The surface this binder covers on large ribosomal subunit protein uL10, from Francisella tularensis subsp. holarctica, is mostly a long, oily stripe of helix, with a few loops gathered at one end. The design is a 67-residue minibinder that lays two helices along the stripe and places the turn between them near the loops.

Target sequence: MALRIEDKKAIVAEVAEQVSSALSAAVADYRGLTVNQMTSLRKQARESGVYLRVVRNNLARLAIKGTEFECLADALKGPLVLALSKDEPGAAAKLFKNFQKDHNAFEVKNLAMSGELFGPEKLDDFAKLPTREEALATLLNIMQAPVTKFVRTLNEIPSQAVRVFAAVGDSK

Starting binder: SHREERELKREIKRQLRREKRRLTKGMLKKGLKLIRRNGLSKKEMREFLRIHRKIKRAMERMIERAV

The two are predicted to dock like this:
Amino acid sequence: MALRIEDKKAIVAEVAEQVSSALSAAVADYRGLTVNQMTSLRKQARESGVYLRVVRNNLARLAIKGTEFECLADALKGPLVLALSKDEPGAAAKLFKNFQKDHNAFEVKNLAMSGELFGPEKLDDFAKLPTREEALATLLNIMQAPVTKFVRTLNEIPSQAVRVFAAVGDSK
Amino acid sequence: SHREERELKREIKRQLRREKRRLTKGMLKKGLKLIRRNGLSKKEMREFLRIHRKIKRAMERMIERAV
Repeated sequence: MALRIEDKKAIVAEVAEQVSSALSAAVADYRGLTVNQMTSLRKQARESGVYLRVVRNNLARLAIKGTEFECLADALKGPLVLALSKDEPGAAAKLFKNFQKDHNAFEVKNLAMSGELFGPEKLDDFAKLPTREEALATLLNIMQAPVTKFVRTLNEIPSQAVRVFAAVGDSK
Repeated sequence: SHREERELKREIKRQLRREKRRLTKGMLKKGLKLIRRNGLSKKEMREFLRIHRKIKRAMERMIERAV
């Protein structure tokens, strides 16, 4: 069935919107999956907050152009399903890792994050990424620790300076 | 003397500013690395950079108040 140009534009626009807000991306070869297995993957994607879509590679290339996921363009060969992590940075990788474990025909091809393309050997690393909440908590600790240390330093040195200044002033 | 007192203050401020720069540079490097490696958003990157600038200014104010 041939797509009208309006339908192609709508698909590109939808995928581009999802890509622009995505935290990470993964692509996999889904050949050999039954309809029931694909339905299961779609259900698991919805439950995990993962945008999942089978998209023609030419349309996908248009959708990722100019984004941090443009690096995926070289990986878009053959029939692929695209997964985008929306809320948790490791969600797409966890979904694909778990699904690949149960279905050997499902083959992860590439992952992407922060403008960098990764091979399938990084699937485990992506799946182990901390939750968004855990990452933000670590970021807060990174900001808090130097402030606390600096305040301790200030309390020690200025107290000595104040005593010296007070002694000089009293010597009149 | 008052001259010796003023020179001591100046040296203390110089050392504190050196420490401030060291700590805030470390904070920036670690924060950017974490944001990139954990796929945090551009919004979170901008907010982190804003907070980093506020912390630098606050530390400078603390130095001037304490010394």

Binder Leu16, Leu23, Met27 and Leu34 line the first helix, and Phe48, Ile51, Ile55, Met59 and Met62 line the second. Together they cover the target from Thr138 to Leu154. Every structure and verdict here comes from computation rather than measurement. Each variant is made from the current lead and compared with it, beginning with the starting binder.

## Variant 1: L34V/I51R

Binder Leu34 rests against target Thr138, Leu139 and Ile142, while Ile51 meets target Met143. With the first shortened and the second charged, the predicted effect is negative. Val34 keeps only Ile142, and Arg51 still reaches Met143. Thinner packing may contribute, but the two mutations cannot be judged separately.

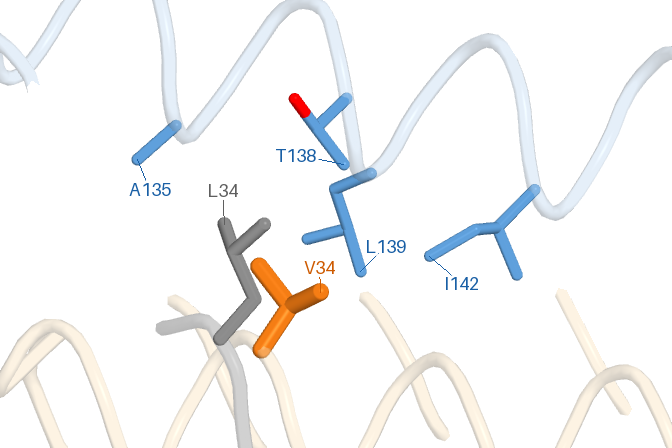
L34V beside target Thr138, Leu139 and Ile142, with the old side chain gray, the new one orange and target residues blue. Throughout, dashed lines are the polar contacts of just the one model drawn; the discussion ignores those that don't recur across predictions.

## Variant 2: G39F/E44D

Gly39, in the binder's turn, only grazes the target's loops. Binder Glu44 forms a salt bridge with target Arg132 and touches Leu136. The variant is a slightly better predicted binder and becomes the current lead.

Phe39 settles among target Met113, Phe118, Lys122, Asp125, Phe126 and Leu129, and takes over from binder Arg36 in making a backbone hydrogen bond to target Ser114. Asp44 keeps the salt bridge but leaves Leu136. Either the buried ring or the shorter acid could supply the small gain.

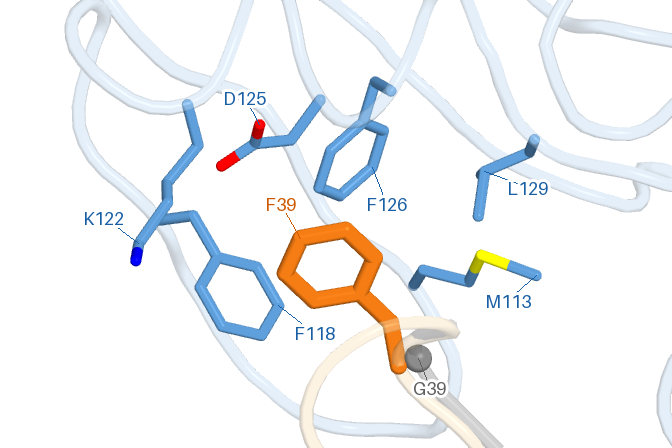
G39F near target Met113, Phe118, Phe126 and Leu129, with the old binder overlaid on the new pose.

## Variant 3: R3K/Q15E/L34V/M62L

Binder Arg3 and Gln15 have no steady partners, Leu34 covers target Thr138, Leu139 and Ile142, and Met62 touches target Leu154. The predicted effect is strongly negative, and the binder can no longer be placed reliably. Altering two packing residues may be costly, though the new charge at 15 is also a suspect.

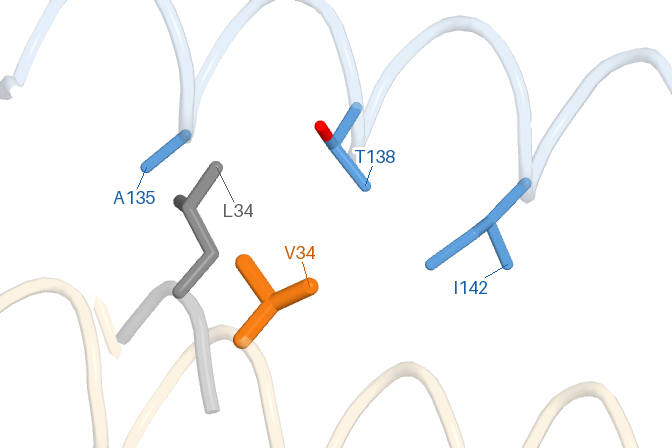
L34V near target Ala135, Thr138 and Ile142, with the binders overlaid.

## Variant 4: Q15E/F39P

Binder Gln15, free of steady contacts, becomes an acid, and proline replaces the Phe39 that sits by target Phe118 and bonds to Ser114. This is a far poorer predicted binder, with no dependable pose. Proline restricts the backbone and might distort the turn, but Q15E could also be responsible.

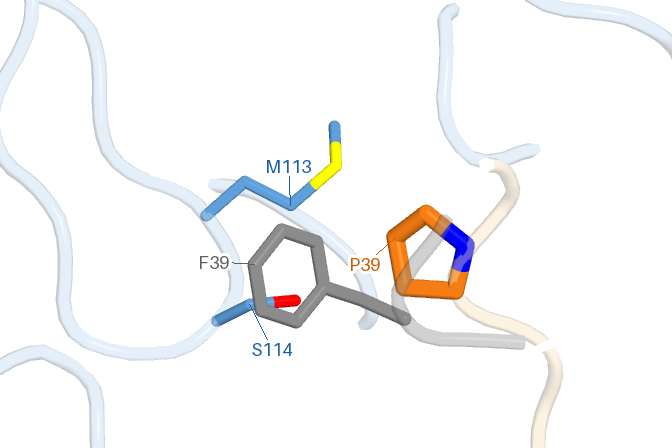
F39P near target Met113 and Ser114, with the binders overlaid.

## Variant 5: I12V/L16M/F39A/M59H

Binder Ile12 and Leu16 share target Ile157, and Leu16 also meets Leu154. Phe39 occupies the patch around target Phe118, and Met59 lies on target Val147 and Phe150. Changing all four has a large negative predicted effect. No trustworthy pose emerges, so a polar histidine on the oily stripe is just one plausible cause.

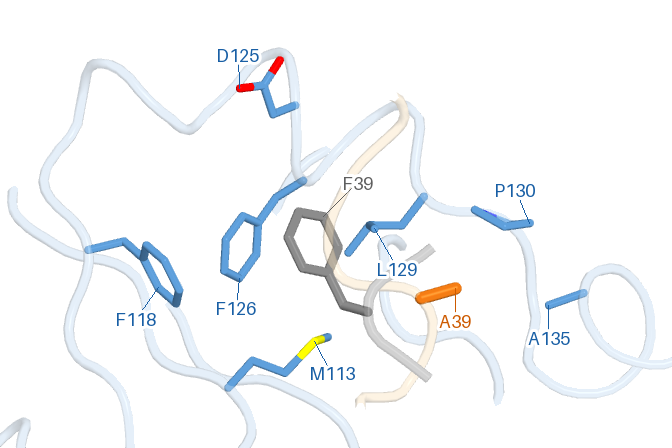
F39A with target Met113, Phe118, Phe126 and Leu129.

## Variant 6: L8Y/F39L

Binder Leu8 has no consistent contact, whereas Phe39 nestles among target residues including Met113, Phe118 and Phe126. The result is a poorer predicted binder. Tyr8 picks up target Val164, Phe165 and Val168, but Leu39 retains only Met113 and loses the Ser114 hydrogen bond. The new packing at the far end may not make up for a looser turn.

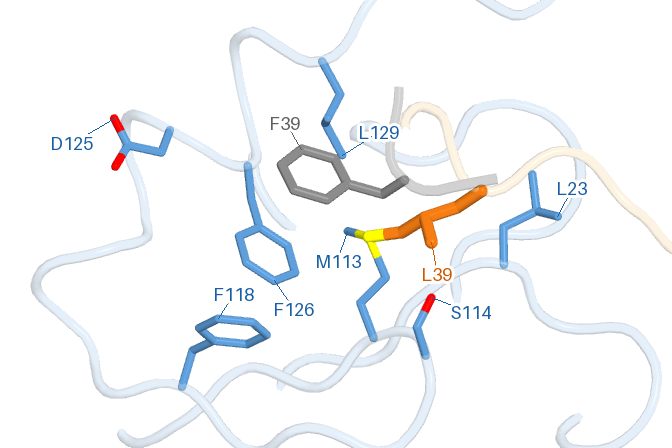
F39L with target Met113, Ser114, Phe118 and Phe126.

## Variant 7: L23E/M27F/G31A/L49K

Binder Leu23 covers target Pro146 and Phe150, and Met27 covers Ile142, Met143 and Pro146. Binder Gly31 skims target Leu139 and Ile142, while Leu49 has no steady partner. The predicted effect is strongly negative, leaving the pose uncertain. Burying a charge at 23 is a likely cost, and larger residues at 27 and 31 could add crowding.

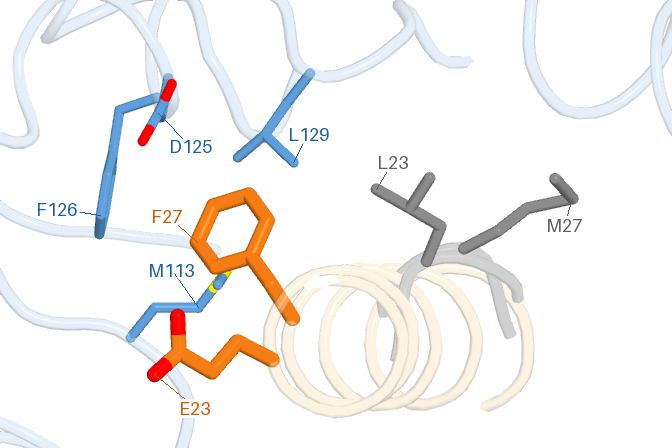
M27F and L23E with target Met113, Asp125, Phe126 and Leu129, the binders overlaid.

## Variant 8: Q15L/M62L

Leucine replaces both binder Gln15, which holds no steady contact, and Met62, which rests on target Leu154. The variant is a much poorer predicted binder. Leu15 only brushes target Gln160 and Val164, and Leu62 moves to Phe150. Far away, binder Phe39 loses target Phe118 and its bond to Ser114, suggesting that the whole binder sits differently.

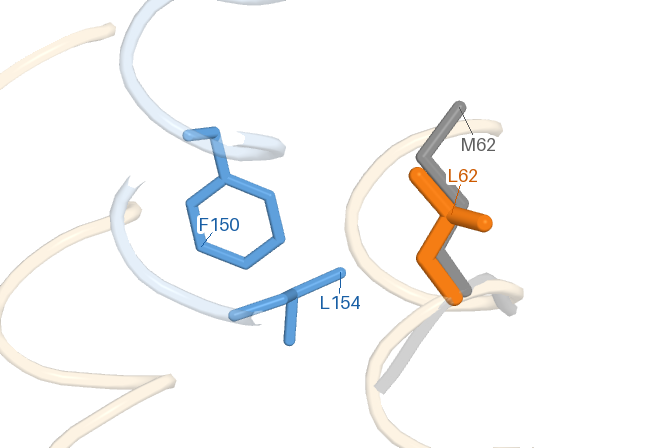
M62L beside target Phe150 and Leu154, with the binders overlaid.

## Variant 9: L34V/F39G

Binder Leu34, on target Thr138, Leu139 and Ile142, is shortened, and Phe39, on the patch around target Phe118, returns to glycine. The predicted effect is positive. This becomes the current lead, differing from the start by L34V/E44D.

Val34 touches Thr138 and Ile142, and Gly39 hardly meets the target. However, binder Arg36 regains its backbone bond to target Ser114, and Leu40 returns to target Ala135. A well-seated turn may be worth more than the ring's extra packing, although valine could share the credit.

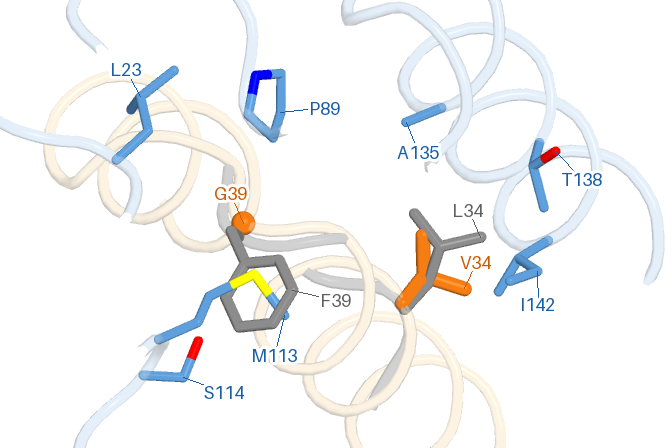
F39G and L34V near target Met113, Ser114, Thr138 and Ile142, with the binders overlaid.

## Variant 10: Q15E/I51R

Charges go in at binder Gln15, which lacks a regular partner, and Ile51, which touches target Met143. The outcome is a far poorer predicted binder that cannot be placed with confidence. The old contacts offer little explanation, but Q15E has now accompanied this result in several combinations.

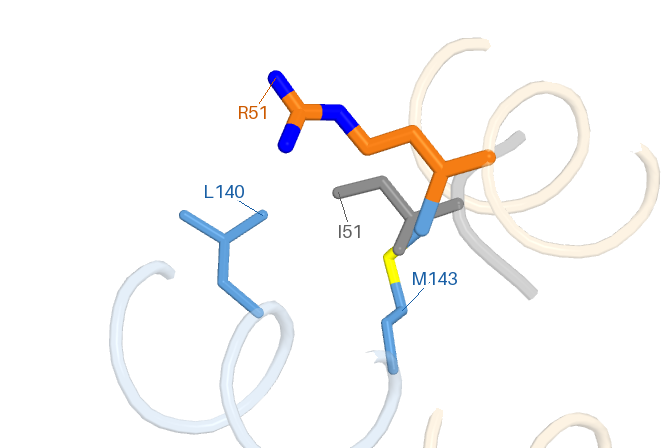
I51R beside target Leu140 and Met143.

## Variant 11: K20L/I51M

Binder Lys20 leans on target Phe150, and Ile51 on target Met143. Predicted binding is essentially unchanged, so the current lead stays. Leu20 and Met51 keep the same partners, while binder Ile55 and Met59 slip off target Val147. Lysine's hydrocarbon stem may already provide the packing that leucine offers.

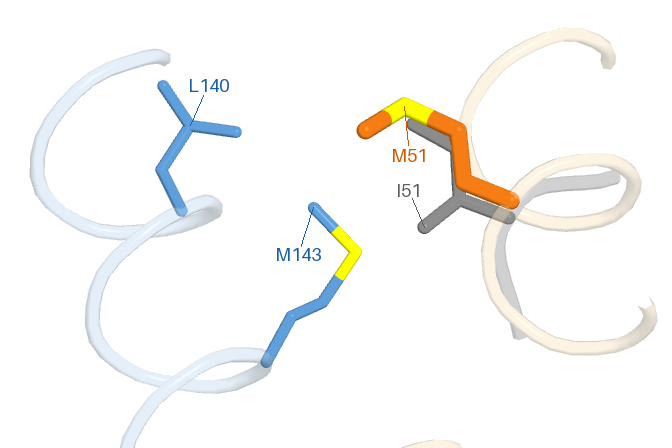
I51M beside target Leu140 and Met143.

## Variant 12: R36Y/L40F

Binder Arg36 makes the backbone bond to target Ser114, and Leu40 tucks against target Arg132, Ala135 and Leu136. With rings at both positions, the predicted effect is strongly negative. There is no reliable pose to inspect, but phenylalanine may be too bulky for leucine's place in the turn.

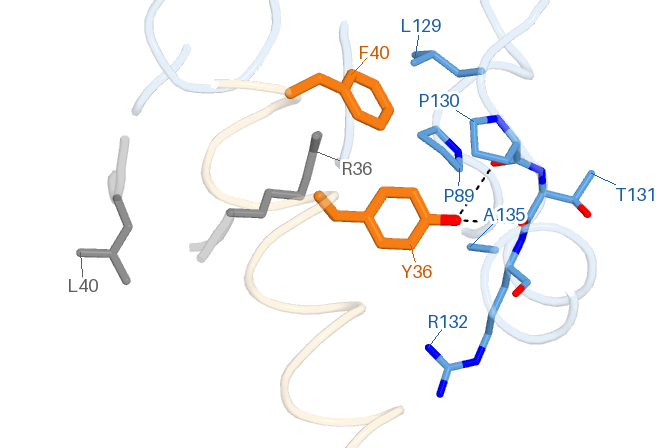
R36Y and L40F near target Pro89, Pro130, Arg132 and Ala135, with the binders overlaid.

## Variant 13: E19V/M27V

Binder Glu19 lies against target Phe150, and Met27 spans target Met143 and Pro146. Swapping both for valine gives a poorer predicted binder. The valines keep those partners, so the local contacts do not explain the decline. Valine's short, branched side chain may pack less fully or make the helix less stable.

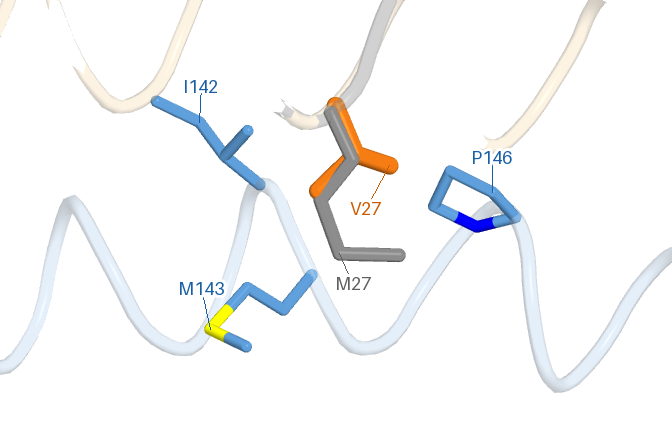
M27V with target Ile142, Met143 and Pro146.

## Variant 14: I12V/L16M/K30L/R36Y

Binder Ile12 and Leu16 cover target Ile157, with Leu16 also on Leu154. Lys30 touches target Ile142, and Arg36 bonds to target Ser114. Here the predicted effect is negative.

All four positions keep their partners. Met16 adds target Phe150 and Thr153, and Tyr36 adds a hydrogen bond to target Glu116, while binder Glu19 leaves Phe150. The cause is unclear, and touching more of the target evidently guarantees nothing.

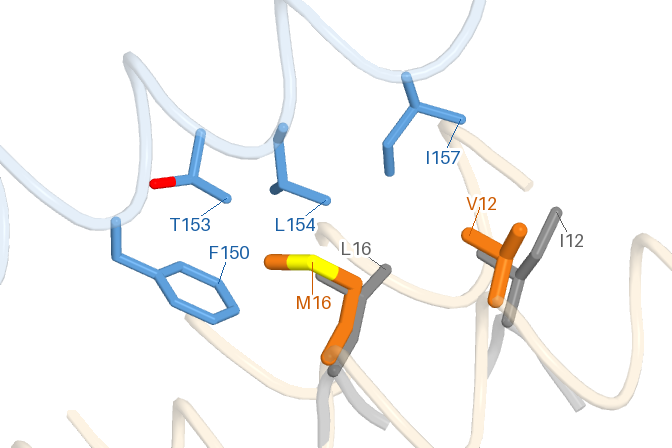
L16M and I12V with target Phe150, Thr153, Leu154 and Ile157.

## Variant 15: R3K/Q15E/G39M/I51R

Binder Arg3 and Gln15 make no lasting contact, Gly39 skims the target's loops, and Ile51 meets target Met143. The combination is a much poorer predicted binder with no convincing pose. Suspicion falls again on Q15E, and perhaps on the loss of glycine's flexibility in the turn.

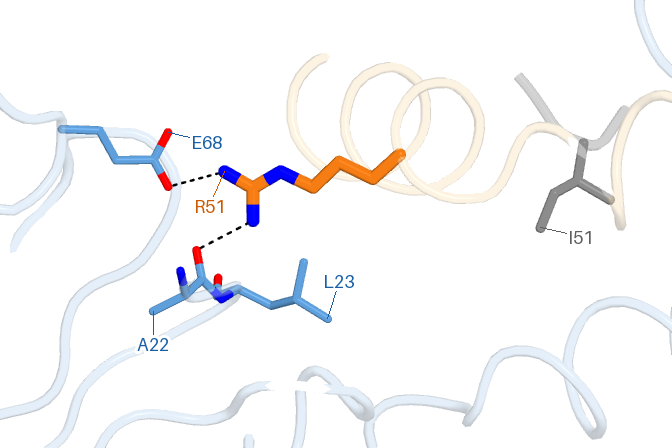
I51R with target Ala22, Leu23 and Glu68, the binders overlaid.

## Variant 16: L23E/M27F/R36I/A66L

Binder Leu23 and Met27 together cover target Met143, Pro146 and Phe150. Arg36 bonds to target Ser114, and Ala66 just reaches target Leu154 and Ile157. The predicted effect is sharply negative, and the placement is again unreliable. Variant 7 shares L23E/M27F, which suggests that this pairing of charge and bulk suits the stripe's middle poorly.

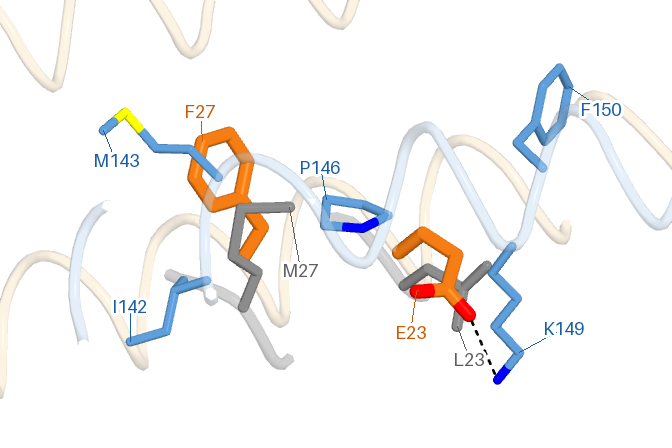
M27F and L23E with target Ile142, Met143, Pro146 and Phe150.

## Variant 17: Q15M/V34F/R37E/N38S

Binder Val34 touches target Thr138 and Ile142, and Asn38 touches Pro130 and Ala135. Binder Arg37 grazes target Met113 and Leu129, while Gln15 has no steady partner. The predicted effect is about neutral, and the current lead is kept.

Phe34 adds target Ala135 and Leu139, and Met15 finds target Gln160. Glu37 remains peripheral, Ser38 keeps only Pro130, and binder Arg36 loses its bond to target Ser114. The gains and losses may cancel.

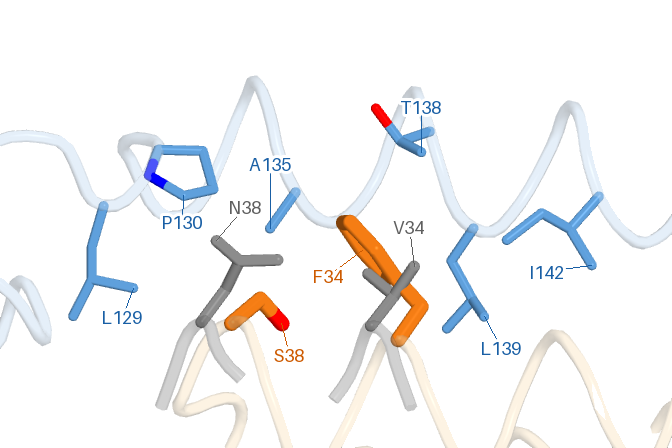
V34F and N38S with target Pro130, Ala135, Thr138, Leu139 and Ile142.

## Variant 18: G39I/I51L

Binder Gly39 sits lightly by target Met113 and Ser114, and Ile51 rests on target Met143. This pair makes a far poorer predicted binder. Ile39 reaches target Phe118, Asp125, Phe126 and Leu129, and Leu51 keeps Met143, but binder Arg36 loses its Ser114 bond. A branched residue may strain the turn, though I51L is not ruled out.

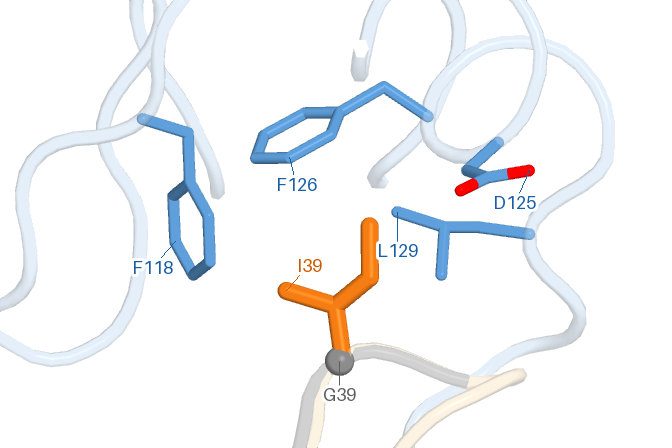
G39I near target Phe118, Asp125, Phe126 and Leu129, with the binders overlaid.

## Variant 19: S1G/M45K/I51R/E64D

Binder Ser1, Met45 and Glu64 have no steady target contacts, while Ile51 touches target Met143. The predicted effect is positive, and the variant becomes the current lead.

Arg51 still lies on Met143, presumably through its hydrocarbon stem, and the other three stay off the interface. Binder Val34 gains target Leu139, and Asp44 gains target Leu136. A more polar surface may help the second helix settle, but no single mutation can take credit. The earlier losses with I51R do not mean that arginine is always harmful here.

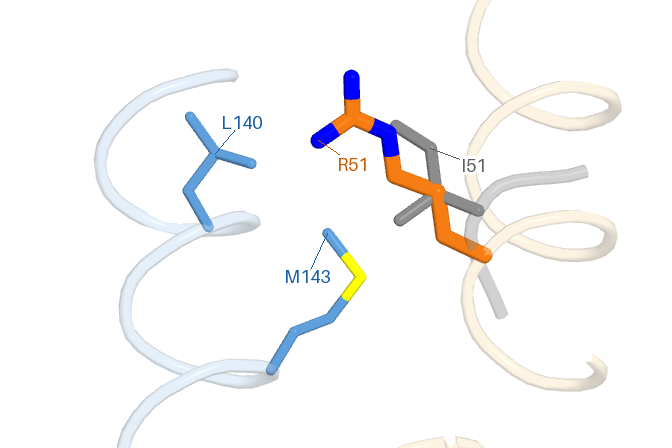
I51R alongside target Leu140 and Met143.

## What this target wants

Variant 19 is the best design overall and a far better predicted binder than the start, with a confidently modelled interface. It carries S1G/L34V/E44D/M45K/I51R/E64D.

Final binder: GHREERELKREIKRQLRREKRRLTKGMLKKGLKVIRRNGLSKKDKREFLRRHRKIKRAMERMIDRAV

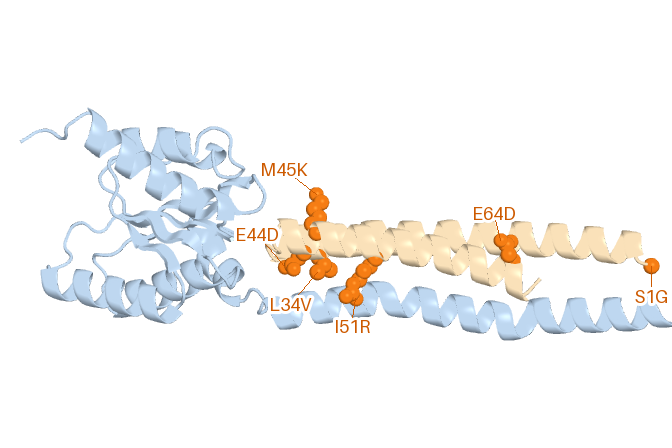
The final complex, with the target pale blue, the binder pale orange and side chains that differ from the start shown as orange spheres.

The predictions favor a continuous hydrophobic face over target Leu139, Ile142, Met143, Pro146, Val147, Phe150 and Leu154. Binder Leu16, Leu23, Met27, Val34 and Ile35 supply it from one helix, and Phe48, Ile55, Met59, Met62 and Ile63 from the other. Positions 19, 20, 30 and 51 can hold charged residues with stems long enough to pack, and position 34 accepts different hydrophobic sizes depending on the accompanying mutations.

Around the binder's turn, the models favor glycine at 39, leucine at 40, a backbone hydrogen bond from 36 to target Ser114, and an acid at 44 facing target Arg132. Phenylalanine is workable at 39, but every other replacement there appears in a poorer predicted binder.

The predictions argue against L23E/M27F in the middle of the face, paired rings at 36 and 40, and combinations containing Q15E or M62L, although none of these mutations is tested alone. Above all, they favor keeping the oily face and the turn seated together over reaching for extra contacts.